A tyrosine on one of the target's helices stands out at this site, where several hydrophobic side chains of the starting nanobody meet its ring. The target is a cytochrome c domain-containing protein from Acidobacteriota, possibly one domain of it. All structures are computed, and every verdict on binding comes from a prediction of the interface, not a measurement.

Target sequence: MPALILLATAAAAQQRQPQRIGQALYRDNCVVCHDIDKPQSKKLGPGFYQLFKRDKMPLSSMKPNREYIKVRVKFGGPLMPAFRQWLSDAEIDTLIDYIQSK

Starting nanobody: QVQLQESGGGLVQPGGSLRLSCAASGFTSSIDAMGWFRQAPGKEREFVAASLHAGYFTNYADSVKGRFTISTDNAKNTVYLQMNSLNSGDTAVYYCAAARKLGGSFLNPSGYDYWGQGTQVTVSS

Predicted structure:
């Protein structure tokens, strides 16, 4: 019984580690301006609820596009800070994987 | 004062090629986006191609994908549009546009702050 429980928790932690990293990156850098779990957002930035299931992204009007989202994260915009000096490409990809999972 | 100057337009046969240039001057900071739009008589300006962050990201209207290529010369703040396999549907005035800080959609003319005067491209039928 204890060994089976330990094996299950280790497997679950291993499967969730990239999503945990993405969630933490979102919480530390994005959540103040972007809701992810609310169908309607009242924050300064557009909400990400089921972003990759939509026909069009907010503001840009293009279909969901990982490369474009990465551009906005790296370079920012008038009201959004640029993150290219603080987040690596791999961290940004992991963040986008998290957004895409919701 | 910011200025955009297009060049390279002209008359071309169907299937031919042209290369448009747009030189940007007077910018005191980097340019987030440069794009090409076109306007045929009686139509609204439509998106053709854009280069964001000196070519880090490029995008094309579906009608020109595979035939047109946008590129940049960052040292000269110049963007190019190579147009191949031209057909009569490509006849239009082509406008260069720039946004210092891109806040809106790069697909929409309203996302851009500066515009050139345009260059005519005519594809003879």
């Amino acid at each position: 019984m204890p060994a089976l429980i330990l094996l299950a928790t280790a497997a679950a932690a291993q499967q969730r580690q990239p999503q945990r990293i993405g969630q933490a990156l979102y919480r530390d850098n994005c959540v103040v301006c972007h809701d992810i779990d609310k169908p309607q957002s009242k924050k300064l930035g557009p909400g990400f609820y089921q972003l990759f299931k939509r026909d069009k992204m907010p503001l840009s009007s293009m279909k969901p596009n990982r490369e474009y989202i990465k551009v906005r994260v790296k370079f920012g915009g008038p009201l959004m800070p640029a993150f290219r000096q603080w987040l690596s490409d791999a961290e940004i990809d992991t963040l986008i994987d998290y957004i895409q999972s919701k | 004062q910011v200025q955009l100057q297009e060049s390279g337009g002209g008359l071309v046969q169907p299937g031919g090629s042209l290369r448009l240039s747009c030189a940007a001057s007077g910018f005191t900071s980097s340019i987030d986006a440069m794009g090409w739009f076109r306007q045929a008589p009686g139509k609204e300006r439509e998106f053709v191609a854009a280069s964001l962050h000196a070519g880090y990201f490029t995008n094309y209207a579906d009608s020109v994908k595979g035939r047109f290529t946008i590129s940049t010369d960052n040292a000269k703040n110049t963007v190019y549009l190579q147009m191949n396999s031209l057909n009569s549907g490509d006849t239009a005035v082509y406008y260069c546009a720039a946004a210092r800080k891109l806040g809106g959609s790069f697909l929409n003319p309203s996302g851009y702050d500066y515009w050139g005067q345009g260059t005519q491209v005519t594809v003879s039928s």

Numbering is sequential along each chain, not by an antibody scheme. In the binder's CDR2, Leu52, His53, Tyr56 and Phe57 cover the target helix from Glu67 to Phe75, including that tyrosine, Tyr68. CDR3 reaches the target's Tyr68, Arg72, Ser60 and Met62. Each design makes one substitution in the baseline, the best design so far.

## Design 1: position 99

Lysine in place of Ala99, in CDR3, ranks far worse. The alanine has no steady contact with the target, yet the variant cannot be placed on it with confidence. Lost contacts do not explain this; a long, charged side chain may disturb the loop's shape. Alanine stays.

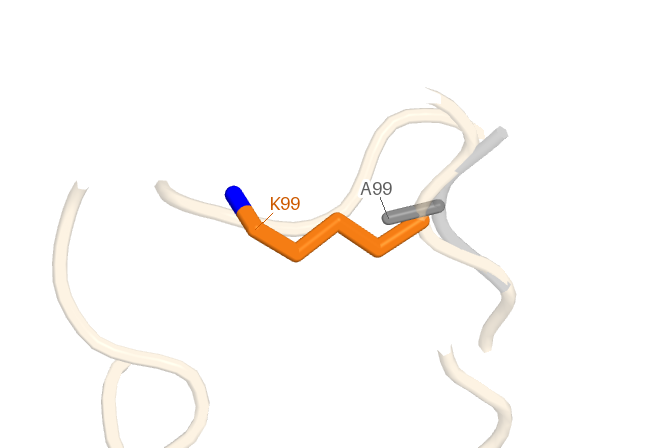
Lysine in place of Ala99, laid onto the earlier pose with no target residue near enough to draw; close-ups show the old side chain gray, the new one orange and target residues blue. The close-ups each come from a single predicted structure, whose polar contacts are dashed; the description keeps to bonds found in a majority of the models.

## Design 2: position 104

With tryptophan in place of Gly104, in CDR3, predicted binding is improved. Glycine only grazes the target's Leu59, whereas tryptophan lies against Leu59, Arg72, Gly77, Pro78 and Met80 and hydrogen-bonds to the Pro78 backbone. The indole appears to fill a largely nonpolar patch while supplying a donor.

Elsewhere, the binder's His53 gains contact with the target's Val71, and Phe57 with Met62. The binder's Leu102 trades its backbone hydrogen bond to Arg72 for packing, and Ser105 lets go of the target's Ser60. This design becomes the baseline.

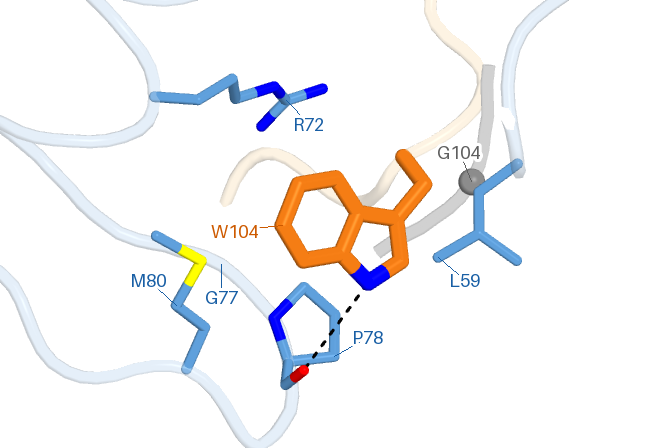
Tryptophan in place of Gly104, with the target's Leu59, Arg72, Gly77, Pro78 and Met80.

## Design 3: position 56

Glutamine in place of Tyr56, in CDR2, leaves predicted binding essentially unchanged. Tyrosine rests on the target's Val71, Lys74 and Phe75. Glutamine keeps Phe75 and hydrogen-bonds to Lys74, while the binder's Phe57 picks up the target's Asn65. The new contacts may offset the lost ring packing. The baseline keeps tyrosine.

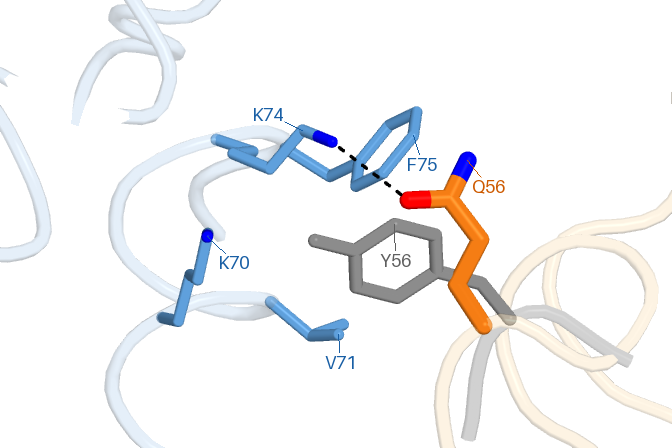
Glutamine in place of Tyr56, with the target's Lys70, Val71, Lys74 and Phe75.

## Design 4: position 104

Isoleucine in place of Trp104 ranks worse. Of the tryptophan's target partners, only Leu59 remains, and the binder's His53 loses Val71. Hydrophobicity alone seems insufficient, since this shorter, branched side chain neither spans the patch nor donates a hydrogen bond to Pro78. Tryptophan is retained.

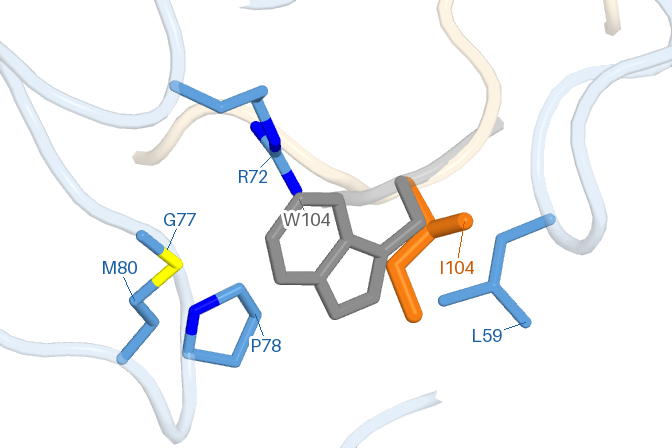
Isoleucine in place of Trp104, with the target's Leu59, Arg72, Gly77, Pro78 and Met80.

## Design 5: position 57

Predicted binding is reduced with leucine in place of Phe57, in CDR2. Leucine holds the target's Tyr68 and Val71 but misses Met62 and Glu67, and the binder's His53 slips off Val71. The broader phenyl ring probably bridges the helix and neighboring loop better, and it stays.

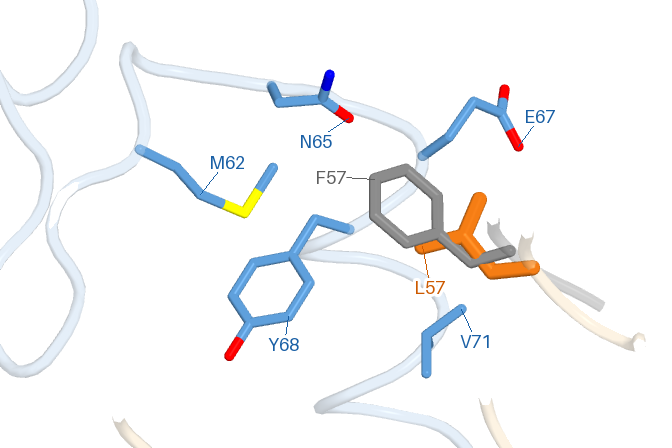
Leucine in place of Phe57, with the target's Met62, Asn65, Glu67, Tyr68 and Val71.

## Design 6: position 52

Asparagine in place of Leu52, in CDR2, ranks far worse. Leucine sits against the target's Tyr68, and without it the model finds no reliable binding arrangement. The side chains are similar in size, which suggests that a polar amide is poorly tolerated in this nonpolar spot. Leucine is kept.

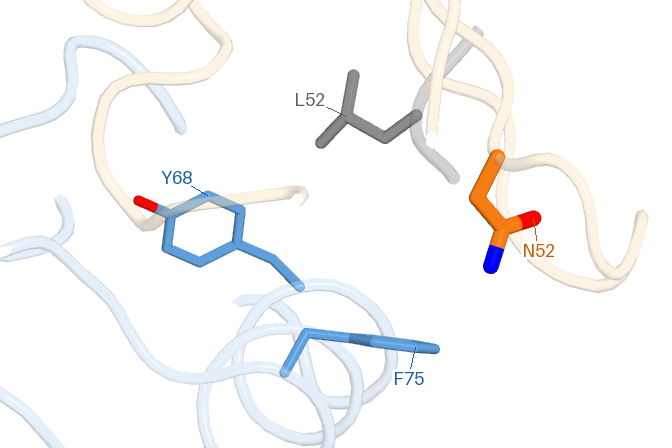
Asparagine in place of Leu52, with the target's Tyr68 and Phe75.

## Design 7: position 104

With glutamine in place of Trp104, the design ranks worse. Glutamine merely brushes the target's Leu59 and makes no bond to Pro78. The binder's Leu102 regains its backbone bond to Arg72 and Ser105 touches the target's Ser60 again, but His53 and Phe57 lose Val71 and Met62, respectively. A donor without the ring's surface appears inadequate, and tryptophan remains.

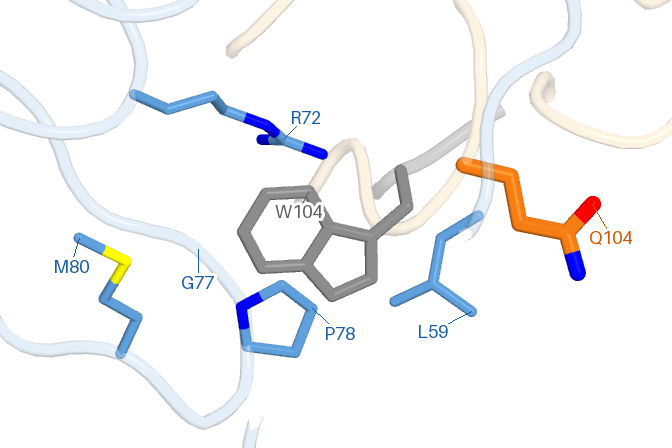
Glutamine in place of Trp104, with the target's Leu59, Arg72, Gly77, Pro78 and Met80.

## Design 8: position 108

Aspartate in place of Asn108, in CDR3, ranks better. Neither residue contacts the target steadily, although the adjacent Leu107 now packs against the target's Met62. The contacts offer no direct explanation; an effect on loop shape or overall charge is possible. Aspartate joins Trp104 in the baseline.

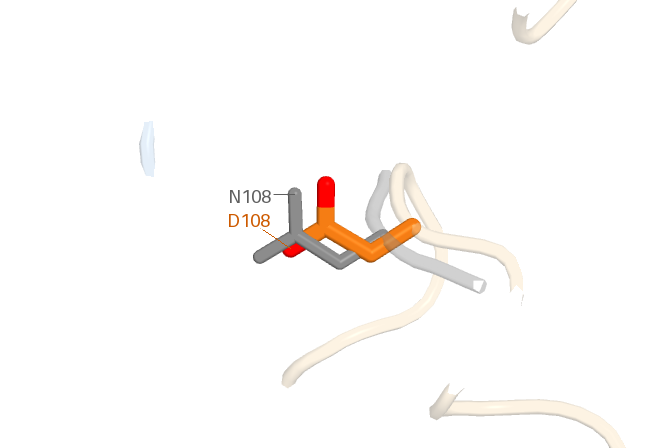
Aspartate in place of Asn108, with no target residue near enough to draw.

## Design 9: position 57

Glutamine in place of Phe57 ranks far worse. The ring covers the target's Met62, Glu67, Tyr68 and Val71, while the glutamine variant yields no dependable model of the complex. Together with the milder loss for leucine, this suggests that nonpolar character is essential here and a broad ring preferable. The baseline stands.

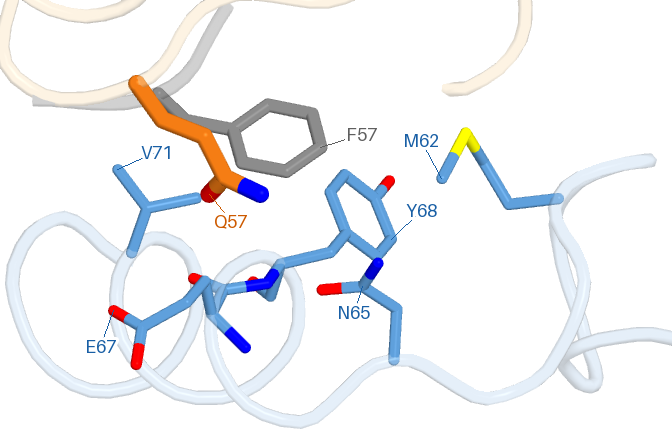
Glutamine in place of Phe57, laid onto the earlier pose, with the target's Met62, Asn65, Glu67, Tyr68 and Val71.

## Design 10: position 105

Predicted binding is improved with glutamate in place of Ser105, in CDR3. Serine has no lasting target contact in the baseline, but glutamate hydrogen-bonds to both the backbone and side chain of the target's Ser61. The binder's Trp104 also gains backbone hydrogen bonds to Tyr68 and Arg72. A longer side chain ending in acceptors plausibly anchors this stretch of CDR3. Glutamate is carried forward.

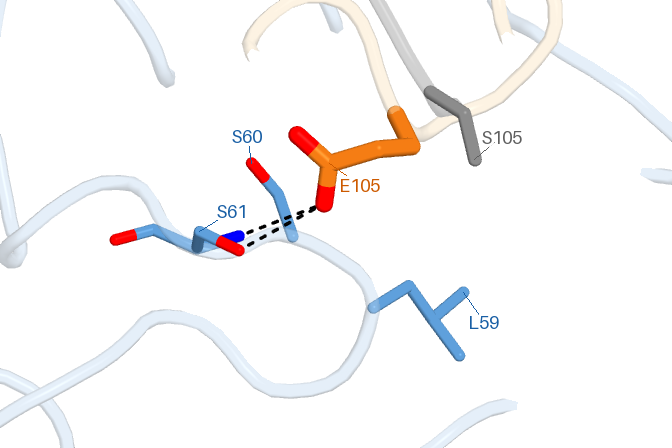
Glutamate in place of Ser105, with the target's Leu59, Ser60 and Ser61.

## Design 11: position 104

Glycine in place of Trp104 ranks worse. Only the position's backbone bond to the target's Tyr68 survives, and the binder's Leu107 loses the target's Ser61. The binder's Leu102 and Glu105 form backbone bonds to the target's Arg72 and Leu59, respectively, and Tyr56 gains Val71. These apparently cannot replace the indole's packing and its bond to Pro78, so tryptophan stays.

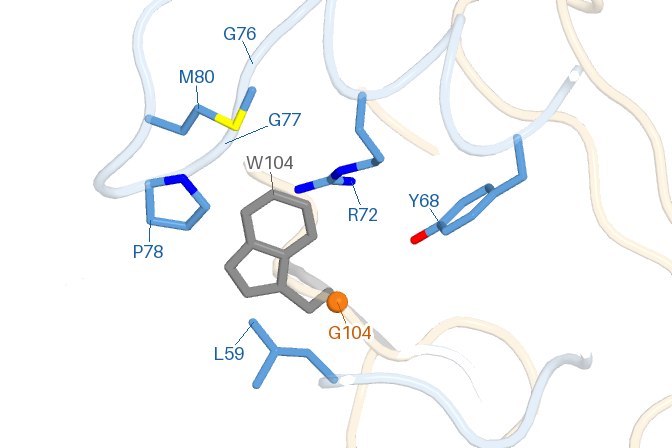
Glycine in place of Trp104, with the target's Leu59, Tyr68, Arg72, Gly76, Gly77, Pro78 and Met80.

## Design 12: position 105

With tyrosine in place of Glu105, predicted binding is reduced. The ring settles against the target's Leu59, giving up the hydrogen bonds to Ser61. The binder's Trp104 loses its backbone bond to Tyr68, and Leu107 leaves the target's Ser61 and Met62. The added packing seems a poor exchange for the polar anchor. Glutamate is retained.

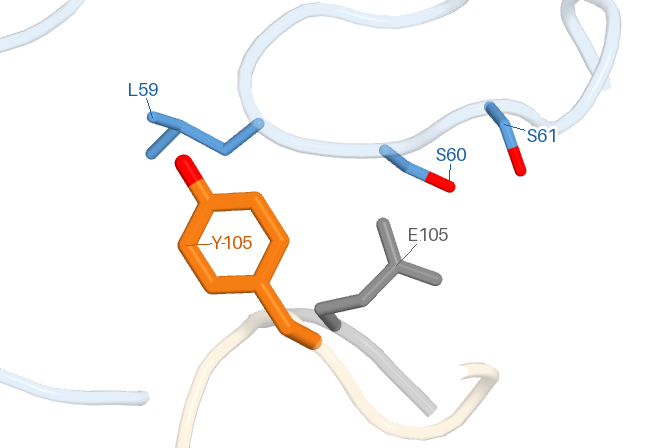
Tyrosine in place of Glu105, with the target's Leu59, Ser60 and Ser61.

## Design 13: position 53

Leucine in place of His53, in CDR2, ranks worse. Histidine touches the target's Val71 and Phe75, whereas leucine reaches only Phe75, and the binder's Trp104 loses its backbone bond to Arg72. A flat ring may fit this helix surface better than a branched side chain. Histidine stays.

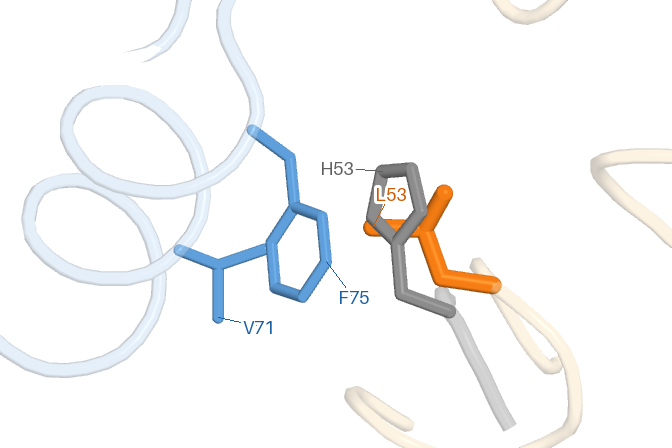
Leucine in place of His53, with the target's Val71 and Phe75.

## Design 14: position 106

The design with tyrosine in place of Phe106, in CDR3, ranks worse. Both rings lie against the target's Met62 and Tyr68, but the binder's Trp104 loses its backbone bond to Tyr68. The ring contacts do not explain the decline; the added hydroxyl may crowd the site or be buried without a partner. Phenylalanine is kept.

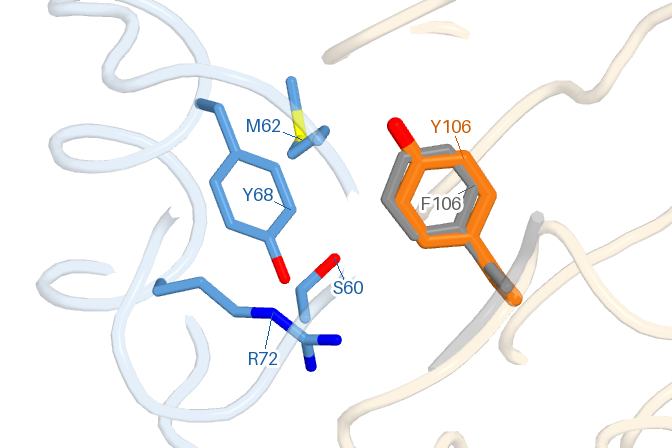
Tyrosine in place of Phe106, with the target's Ser60, Met62, Tyr68 and Arg72.

## Design 15: position 106

Leucine in place of Phe106 reduces predicted binding. It loses the target's Tyr68 and only skims Ser60 and Met62, while the backbone bond from the binder's Trp104 to Arg72 disappears. Alongside the tyrosine result, this points to a close fit for an unsubstituted phenyl ring, which remains in the baseline.

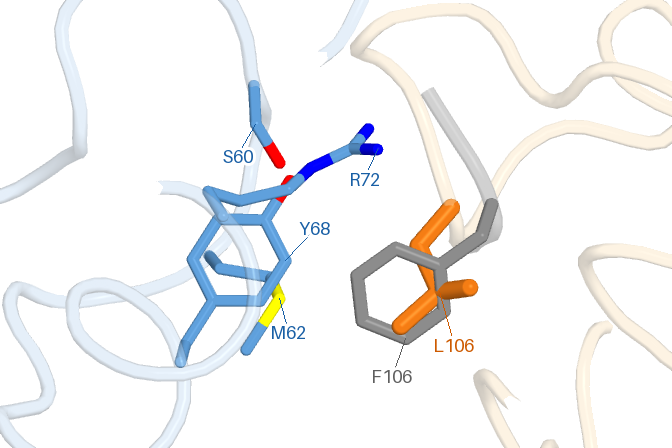
Leucine in place of Phe106, with the target's Ser60, Met62, Tyr68 and Arg72.

## Design 16: position 105

Leucine in place of Glu105 ranks worse. Its side chain cannot hydrogen-bond to the target's Ser61 and makes only marginal contact with Leu59. The binder's Trp104 loses its backbone bonds to Tyr68 and Arg72, and Leu107 loses Met62, although Tyr56 gains Val71. As with tyrosine, removing the carboxylate seems to loosen the neighboring residues. Glutamate stays.

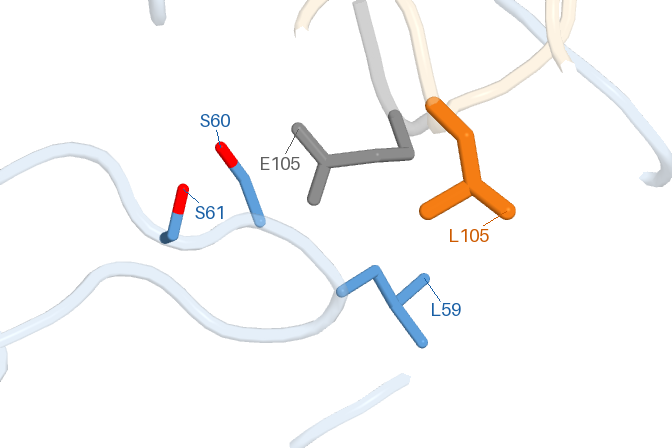
Leucine in place of Glu105, with the target's Leu59, Ser60 and Ser61.

## Design 17: position 59

Predicted binding is about the same with lysine in place of the binder's Asn59, in CDR2. Either side chain touches the target's Met62, and no other contact changes. The position appears tolerant of extra length and a positive charge. The baseline keeps asparagine.

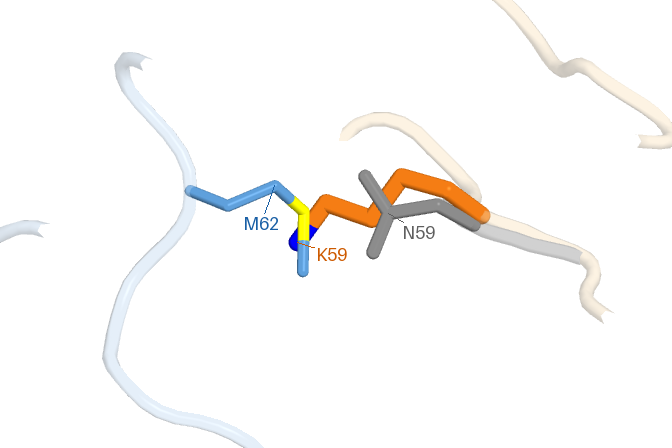
Lysine in place of the binder's Asn59, with the target's Met62.

## Design 18: position 103

Histidine in place of Gly103, in CDR3, makes no appreciable difference to the ranking. Both residues hydrogen-bond to the target's Arg72 through their backbone, which probably explains the tolerance. The binder's Tyr56 gains Val71, but the imidazole adds no contact of its own. Glycine is retained.

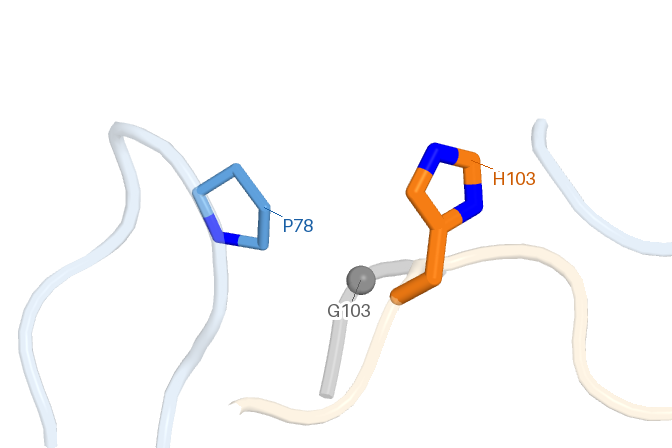
Histidine in place of Gly103, with the target's Pro78.

## Final design and site preferences

The best overall is design 10, which combines Trp104, Glu105 and Asp108. It ranks far better than the starting nanobody, and its predicted interface is moderately confident.

Final sequence: QVQLQESGGGLVQPGGSLRLSCAASGFTSSIDAMGWFRQAPGKEREFVAASLHAGYFTNYADSVKGRFTISTDNAKNTVYLQMNSLNSGDTAVYYCAAARKLGWEFLDPSGYDYWGQGTQVTVSS

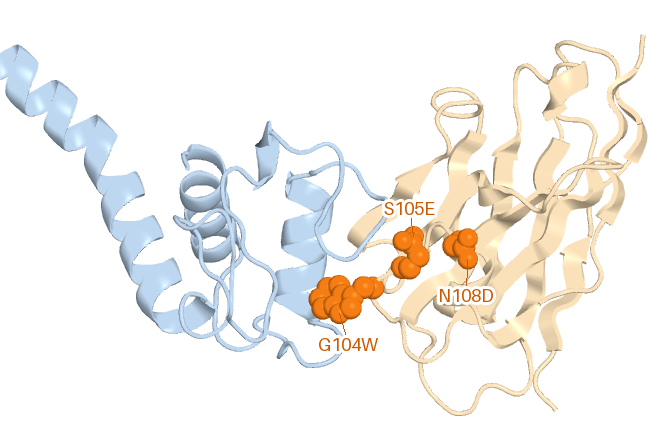
The final complex, with the target pale blue, the binder pale orange and the side chains that differ from the start as orange spheres.

The predictions favor a largely nonpolar interface around the target's Tyr68, with a polar anchor beside it. In CDR2, they favor leucine at 52 against Tyr68, phenylalanine at 57 spanning Met62 to Val71, and histidine at 53 against Val71 and Phe75. In CDR3, they favor tryptophan at 104 to cover the patch formed by the target's Leu59, Arg72, Pro78 and Met80, glutamate at 105 to hydrogen-bond with Ser61, and phenylalanine at 106 against Met62 and Tyr68. Aspartate is preferred at 108 for reasons the contacts leave open, and binder positions 56, 59 and 103 each tolerate the one alternative tried.

The predictions weigh most heavily against polar amides at binder positions 52 and 57 and lysine at 99. They also disfavor smaller residues at 104, leucine in place of the rings at 53, 57 and 106, an added hydroxyl at 106, and leucine or tyrosine in place of the carboxylate at 105.